The surface in question is a largely helical face of Excisionase from Streptomyces, together with the loops beside it. It offers a binder nonpolar side chains to pack against, several charged residues, and backbone groups available for hydrogen bonds.

The target sequence: MPSPLLTDIYAAALSVKQRPATVRKWVNRGELTHHGYDHRRRVVVDLEELQALVIAKQTPQDVNAA

The starting binder, a 116-residue nanobody: QLQLVESGGGLVQAGGSMRLSCAASGTSRIYAWGWHRQAPGKQRELVAKIIGTRPDYDDSVKGRFTISRDNTKNTVYLQMNSLKVEDTAVYYCAAVPVSFGARYYWGQGTQVTVSS

The two are predicted to dock like this:
Amino acid sequence: MPSPLLTDIYAAALSVKQRPATVRKWVNRGELTHHGYDHRRRVVVDLEELQALVIAKQTPQDVNAA
Amino acid sequence: QLQLVESGGGLVQAGGSMRLSCAASGTSRIYAWGWHRQAPGKQRELVAKIIGTRPDYDDSVKGRFTISRDNTKNTVYLQMNSLKVEDTAVYYCAAVPVSFGARYYWGQGTQVTVSS
């Protein structure tokens, strides 16, 4: 079931150990879907999509167990 | 389980064109697609990837290869033009789904052979 886990870019960035500016850049480039704004006018994104994006930016060898 | 099936490979003369396809099984939503290749005795290398609407290419194929996707068919394509003998390799599609513990999934590969 594809239920989005929506949150603002600050919480999202924290969850994947990235800077908010980096997540915002991904949204601006069309790599991450813009899900509108919250009540504080922060960009909202889908956490499952963000996790997939992080994996997609790594080489396959980088995701292997150590 | 996500399964990827490549098609479209084969034998082509240098200077020719070929289109590869890769379809994902089921109804999985694919976030990102990639094409990799491996020539005999060499490491597998990235050829092209597409994240959202943004493609990215290895320098050796820029201007000759085009990656595209059709989300309604859960399919990625690689249009290969102006083929050279050095493009000969097994081509693998790769996909990162949105769900199912996001990770790379790989197809079994399709052989592309470019002859003079």

All structures and changes in binding described here are computed, not measured. Residues are numbered sequentially along each chain, not by an antibody scheme. Each candidate makes replacements in the template, the best binder so far. The first template is the starting nanobody, which cannot be placed reliably on the target.

According to the prediction, p.Arg29Lys/p.Tyr104Asn makes the binder worse at holding the target. The CDR1 replacement keeps a positive charge, while the CDR3 replacement trades an aromatic ring for a small amide. Neither template nor candidate has a dependable pose, so contacts cannot explain the decline.

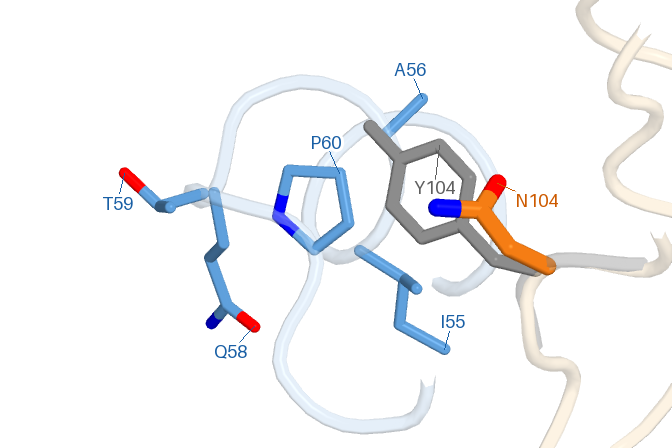
The p.Tyr104Asn site, with the old side chain in gray, the new one in orange, and target residues including Ile55, Ala56 and Pro60 in blue. Throughout, dashed lines are the polar contacts of just the one model drawn; the description keeps to bonds found in a majority of the models.

Should p.Ser99Ala/p.Tyr104Asn be adopted, the target is expected to be held more weakly. CDR3 loses a serine hydroxyl along with the same aromatic ring, and the binder's position remains uncertain.

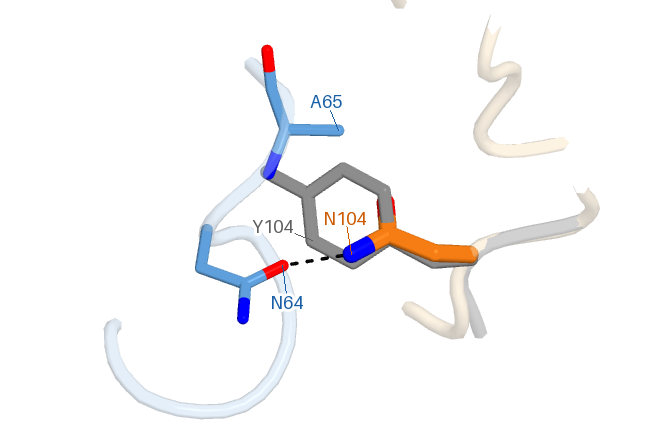
The p.Tyr104Asn site near target Asn64 and Ala65, with the old binder laid onto the new pose.

Adding p.Lys49Val/p.Ile51Arg/p.Pro97Asn/p.Tyr104Asn to the binder should make predicted binding weaker. This candidate moves a positive charge within CDR2 and takes both a proline and the tyrosine out of CDR3. No trustworthy interface emerges to show which change matters.

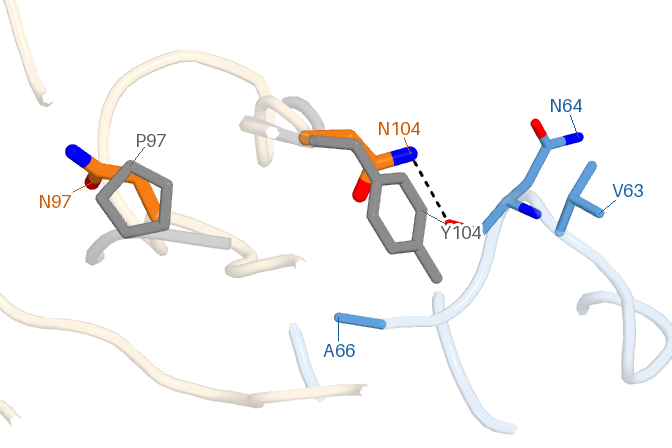
Replacements p.Pro97Asn/p.Tyr104Asn with target Val63, Asn64 and Ala66, the old binder overlaid on the new pose.

On its own, p.Pro97Asn/p.Tyr104Asn is also predicted to make the binder worse at holding the target, again without a clear pose. Every candidate so far removes binder Tyr104, which suggests that the ring is useful, although that replacement is never made alone. The starting nanobody remains the template.

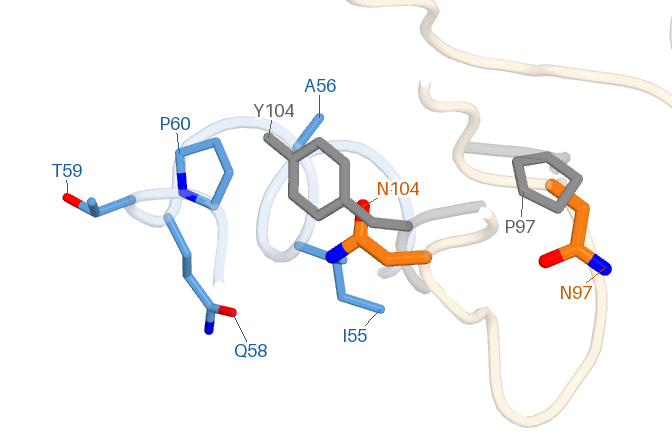
Replacements p.Pro97Asn/p.Tyr104Asn with target Ile55, Ala56, Gln58 and Pro60.

Should p.Phe100Tyr/p.Gly101Asn be adopted, the target is expected to be held far more tightly. A credible pose now appears, in which binder Tyr100 rests against target Leu5, while binder Asn101 has no consistent partner. Tyrosine adds a hydroxyl suited to a partly exposed site, and replacing glycine may restrict CDR3 to a useful shape, but the two effects cannot be separated. This candidate becomes the template.

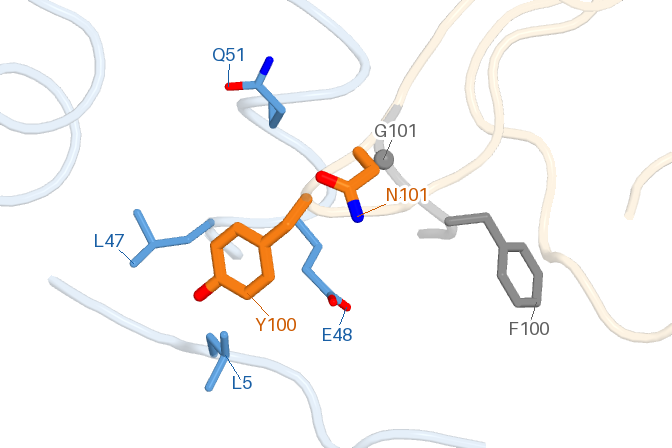
Replacements p.Phe100Tyr/p.Gly101Asn with target Leu5, Glu48 and Gln51, the old binder overlaid on the new pose.

Adding p.Thr53Gly/p.Ser99Gly should make modelled binding much weaker. In the template, binder Thr53 makes no lasting contact and binder Ser99 only grazes target Glu48 and Gln51, yet the candidate loses its defined pose. Such light contacts explain little; two new glycines may leave the loops too flexible.

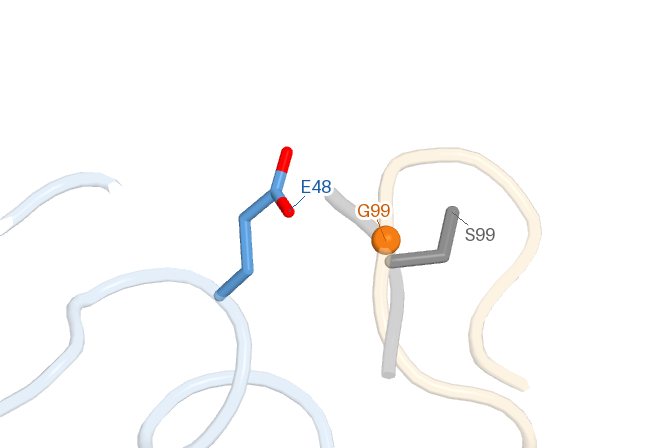
The p.Ser99Gly site beside target Glu48.

According to the prediction, p.Ser99Gly/p.Ala102Gly makes the binder far worse at holding the target. Binder Ala102 sits against target Gln51 and Ala52 in the template, and the candidate can no longer be placed reliably. Removing that methyl group while loosening CDR3 at two points plausibly costs both packing and shape.

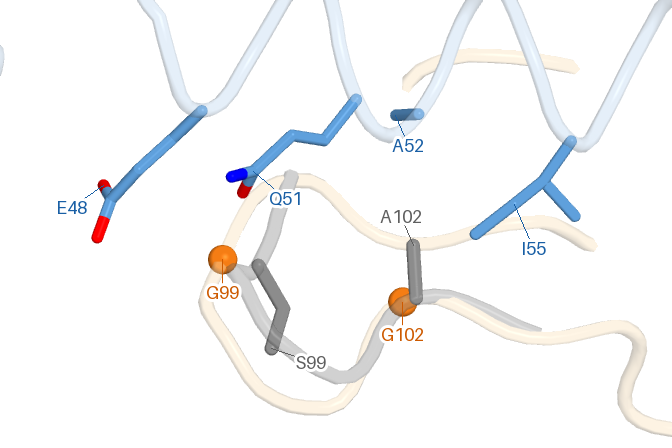
Replacements p.Ser99Gly/p.Ala102Gly with target Glu48, Gln51, Ala52 and Ile55.

Should p.Arg29Lys/p.Tyr31Asp/p.Ser99Lys/p.Arg103Pro be adopted, the target is predicted to be held far more weakly. Of these binder residues, only Tyr31 in CDR1 is well engaged: it hydrogen-bonds to the backbone of target Glu31 and packs against target Glu31, Glu49, Ala52 and Leu53. Aspartate removes the ring and brings a negative charge near two glutamates. That may be why the pose dissolves, though the other replacements could contribute.

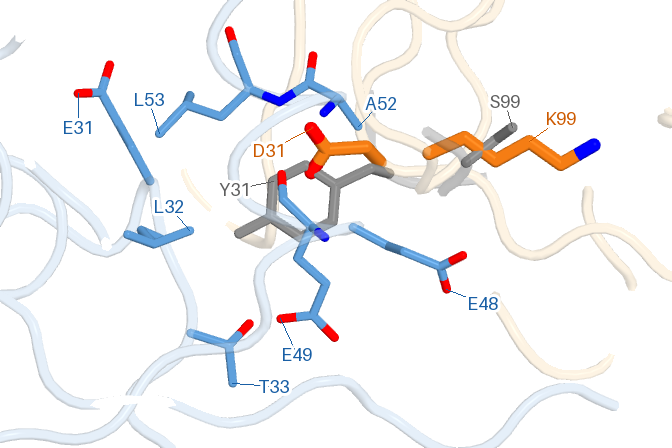
Replacements p.Tyr31Asp/p.Ser99Lys laid onto the template's pose, near target Glu31, Glu48, Glu49 and Leu53.

Adding p.Thr53Lys/p.Val96Ile/p.Val98Gly/p.Ser99Thr should make computed binding much weaker. The template's two CDR3 valines lie along the target helix, Val96 against target Ala52, Ile55 and Ala56, and Val98 against target Glu48 and Glu49. Enlarging one and stripping away the other may spoil a close fit, and no convincing pose survives.

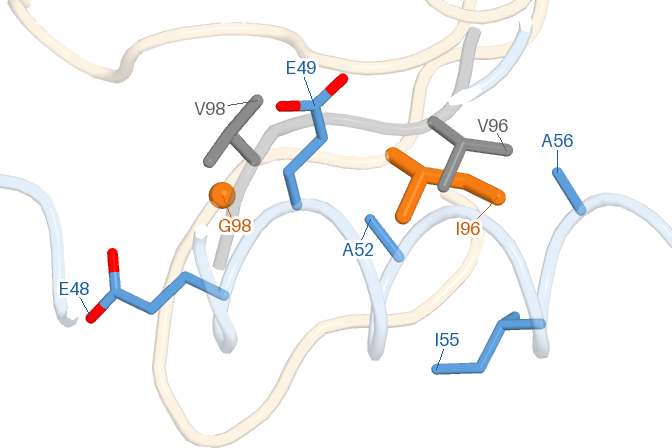
Replacements p.Val96Ile/p.Val98Gly with target Glu48, Glu49, Ala52, Ile55 and Ala56.

The prediction is that p.Val96Ile/p.Arg103Phe makes the binder far worse at holding the target. Binder Ile96 keeps the valine's partners, while Phe103 gives up the arginine's faint touch on target Ile55. Elsewhere, binder Tyr104 loses its hydrogen bonds to the backbone of target Ala56 and Gln58, and binder Ala102 leaves target Gln51. A new salt bridge from binder Arg54 to target Glu31 does not compensate. Either replacement may have shifted CDR3, so a conservative change is worth checking for effects on its neighbours.

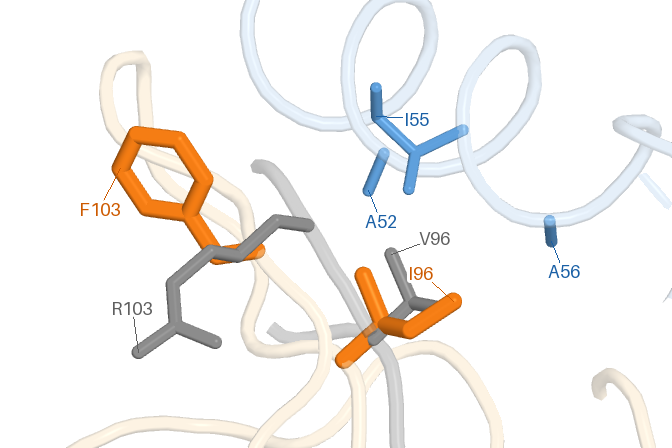
Replacements p.Val96Ile/p.Arg103Phe with target Ala52, Ile55 and Ala56.

Should p.Tyr31Arg/p.Val98Tyr be adopted, the expected hold on the target is far weaker. Arginine might seem suited to the nearby target glutamates, but it probably cannot reproduce the packing of binder Tyr31. A tyrosine at binder position 98 may also crowd target Glu48 and Glu49. With no reliable pose, the blame cannot be divided.

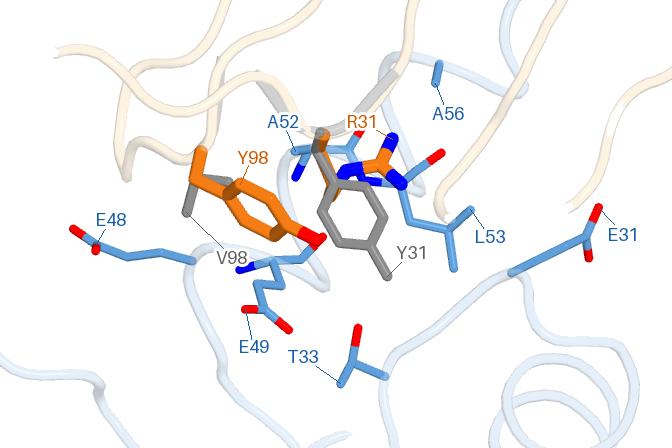
Replacements p.Tyr31Arg/p.Val98Tyr laid onto the template's pose, near target Glu31, Glu48, Glu49 and Ala52.

Adding p.Tyr31Trp/p.Thr53Ser should make predicted binding much weaker. Tryptophan is still aromatic, but it is bulkier and lacks the hydroxyl that can bond to the backbone of target Glu31. Since binder Thr53 has no regular partner, the altered ring is the likelier reason that the placement becomes uncertain.

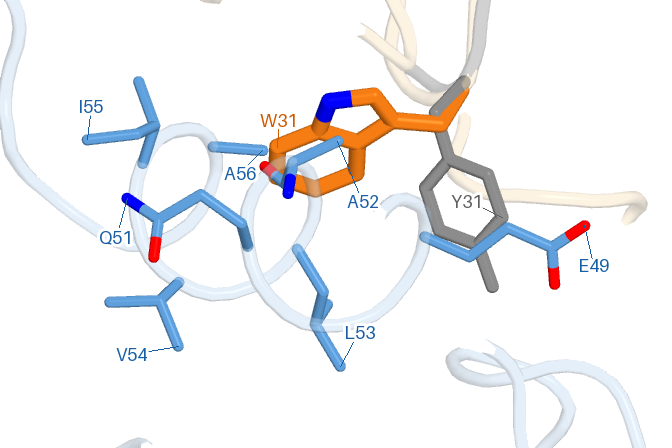
Replacement p.Tyr31Trp laid onto the template's pose, near target Glu49, Ala52, Leu53 and Ala56.

According to the prediction, p.Thr53Gln/p.Ala102Met makes the binder far worse at holding the target. Glutamine lengthens an unengaged CDR2 side chain, while methionine needs room where binder Ala102 meets target Gln51 and Ala52. Crowding there could account for the loss of a settled pose.

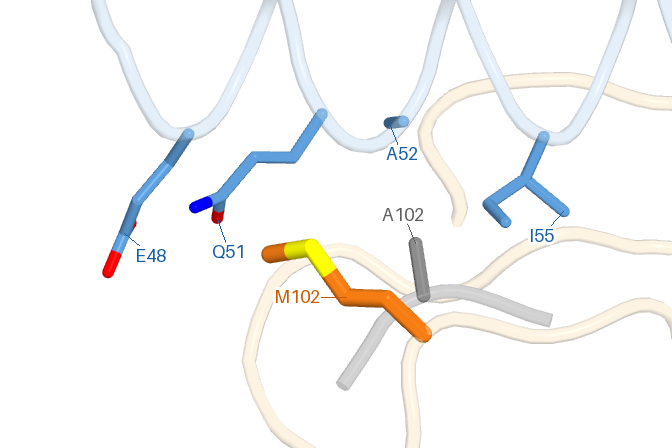
The p.Ala102Met site with target Glu48, Gln51, Ala52 and Ile55.

Should p.Ile51Leu/p.Thr53Gln be adopted, the target is expected to be held more tightly. Where binder Ile51 leans on target Glu31, Leu51 meets target Ala56 and Lys57, and binder Gln53 forms a backbone-to-backbone hydrogen bond with target Gly30. Binder Arg54 gains a salt bridge to target Glu31 and packing against target Arg29, and binder Arg44 reaches target Val63, although binder Ala102 slips off target Gln51. CDR2 appears to have reseated, and this candidate becomes the template. Because Gln53 is tolerated here, methionine looks the more likely liability in the previous candidate.

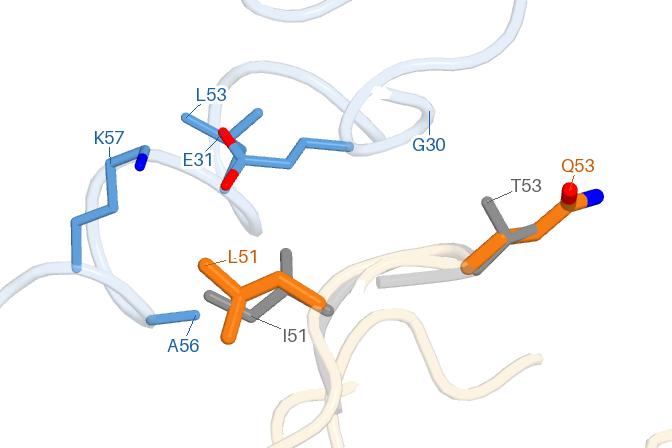
Replacements p.Ile51Leu/p.Thr53Gln with target Gly30, Glu31, Ala56 and Lys57.

Adding p.Arg29Lys/p.Leu51Ser/p.Arg54Asp/p.Ala102Trp should make modelled binding much weaker. Binder Arg29 pairs with target Asp46 in this template, and lysine at least keeps the charge. Serine, however, removes the leucine's packing surface, aspartate reverses the charge facing target Glu31, and tryptophan brings great bulk against target Ala52. Any of these could explain why the binder no longer finds a definite position.

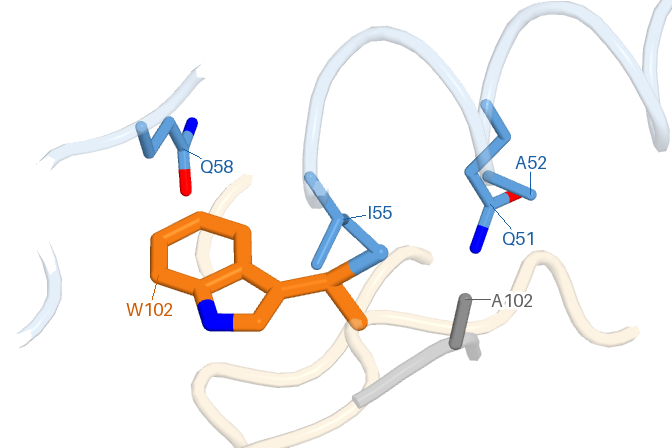
The p.Ala102Trp site with target Gln51, Ala52, Ile55 and Gln58.

According to the prediction, p.Arg54Gly/p.Asp56Glu/p.Ser99Val/p.Ala102Pro makes the binder better at holding the target. Binder Pro102 packs against target Gln51 as well as Ala52, and its ring may stiffen CDR3. Binder Gly54 gives up the arginine's packing and its salt bridge to target Glu31, but also removes a positive charge close to target Arg29. Binder Val99 only brushes the helix, and Glu56 stays unengaged.

Elsewhere, binder Tyr100 regains target Leu5 and adds a backbone hydrogen bond to target Glu48, while binder Arg29 switches its salt bridge from target Asp46 to Glu49. Packing is lost between binder Tyr31 and target Glu31, and between binder Arg44 and target Val63. No single replacement can take the credit, and all are kept.

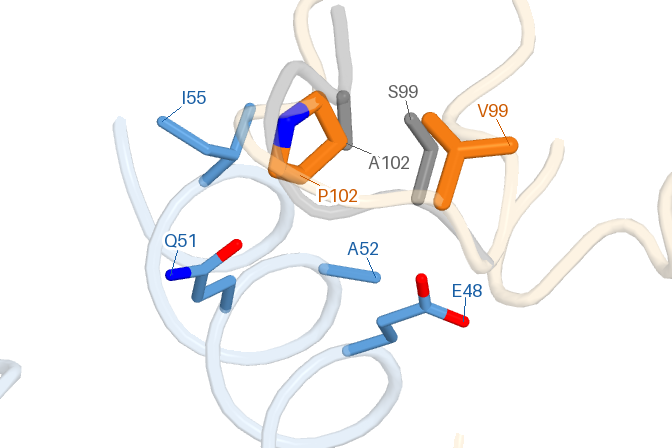
Replacements p.Ser99Val/p.Ala102Pro with target Glu48, Gln51, Ala52 and Ile55.

This candidate is the best overall, carrying p.Ile51Leu/p.Thr53Gln/p.Arg54Gly/p.Asp56Glu/p.Ser99Val/p.Phe100Tyr/p.Gly101Asn/p.Ala102Pro. It is predicted to bind far better than the starting nanobody, though its interface is modelled with only moderate confidence.

Its sequence: QLQLVESGGGLVQAGGSMRLSCAASGTSRIYAWGWHRQAPGKQRELVAKILGQGPEYDDSVKGRFTISRDNTKNTVYLQMNSLKVEDTAVYYCAAVPVVYNPRYYWGQGTQVTVSS

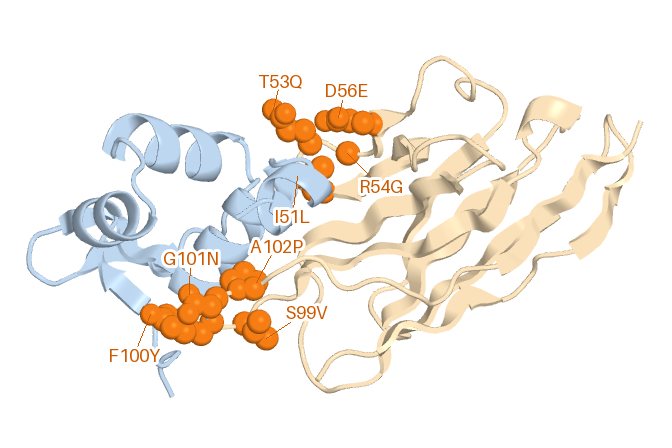
The whole final complex, with the target in pale blue, the binder in pale orange, and side chains that differ from the start as orange spheres.

The predictions favor a binder that fits closely along the target helix from Glu48 to Lys57, using tyrosines and compact nonpolar side chains. Binder Tyr31 covers target Glu49, Ala52, Leu53 and Ala56 while bonding to the backbone of target Glu31. Binder Tyr100 lies against target Leu5, Glu48 and Gln51, and neighbouring Asn101 adds a backbone hydrogen bond to that glutamine. Binder Tyr104 bonds to the target backbone at Ala56 and Gln58, and shares target Pro60 with framework His36 and Trp106.

Around these rings, the favored binder has valines at 96 and 98, proline or alanine at 102, leucine at 51, and arginine at 29 to pair with a target carboxylate. The predictions argue against replacing Tyr31 or Tyr104, adding bulk at 96, 98 or 102, and putting glycines into CDR3, with the caution that each of these lessons comes from replacements made in combination.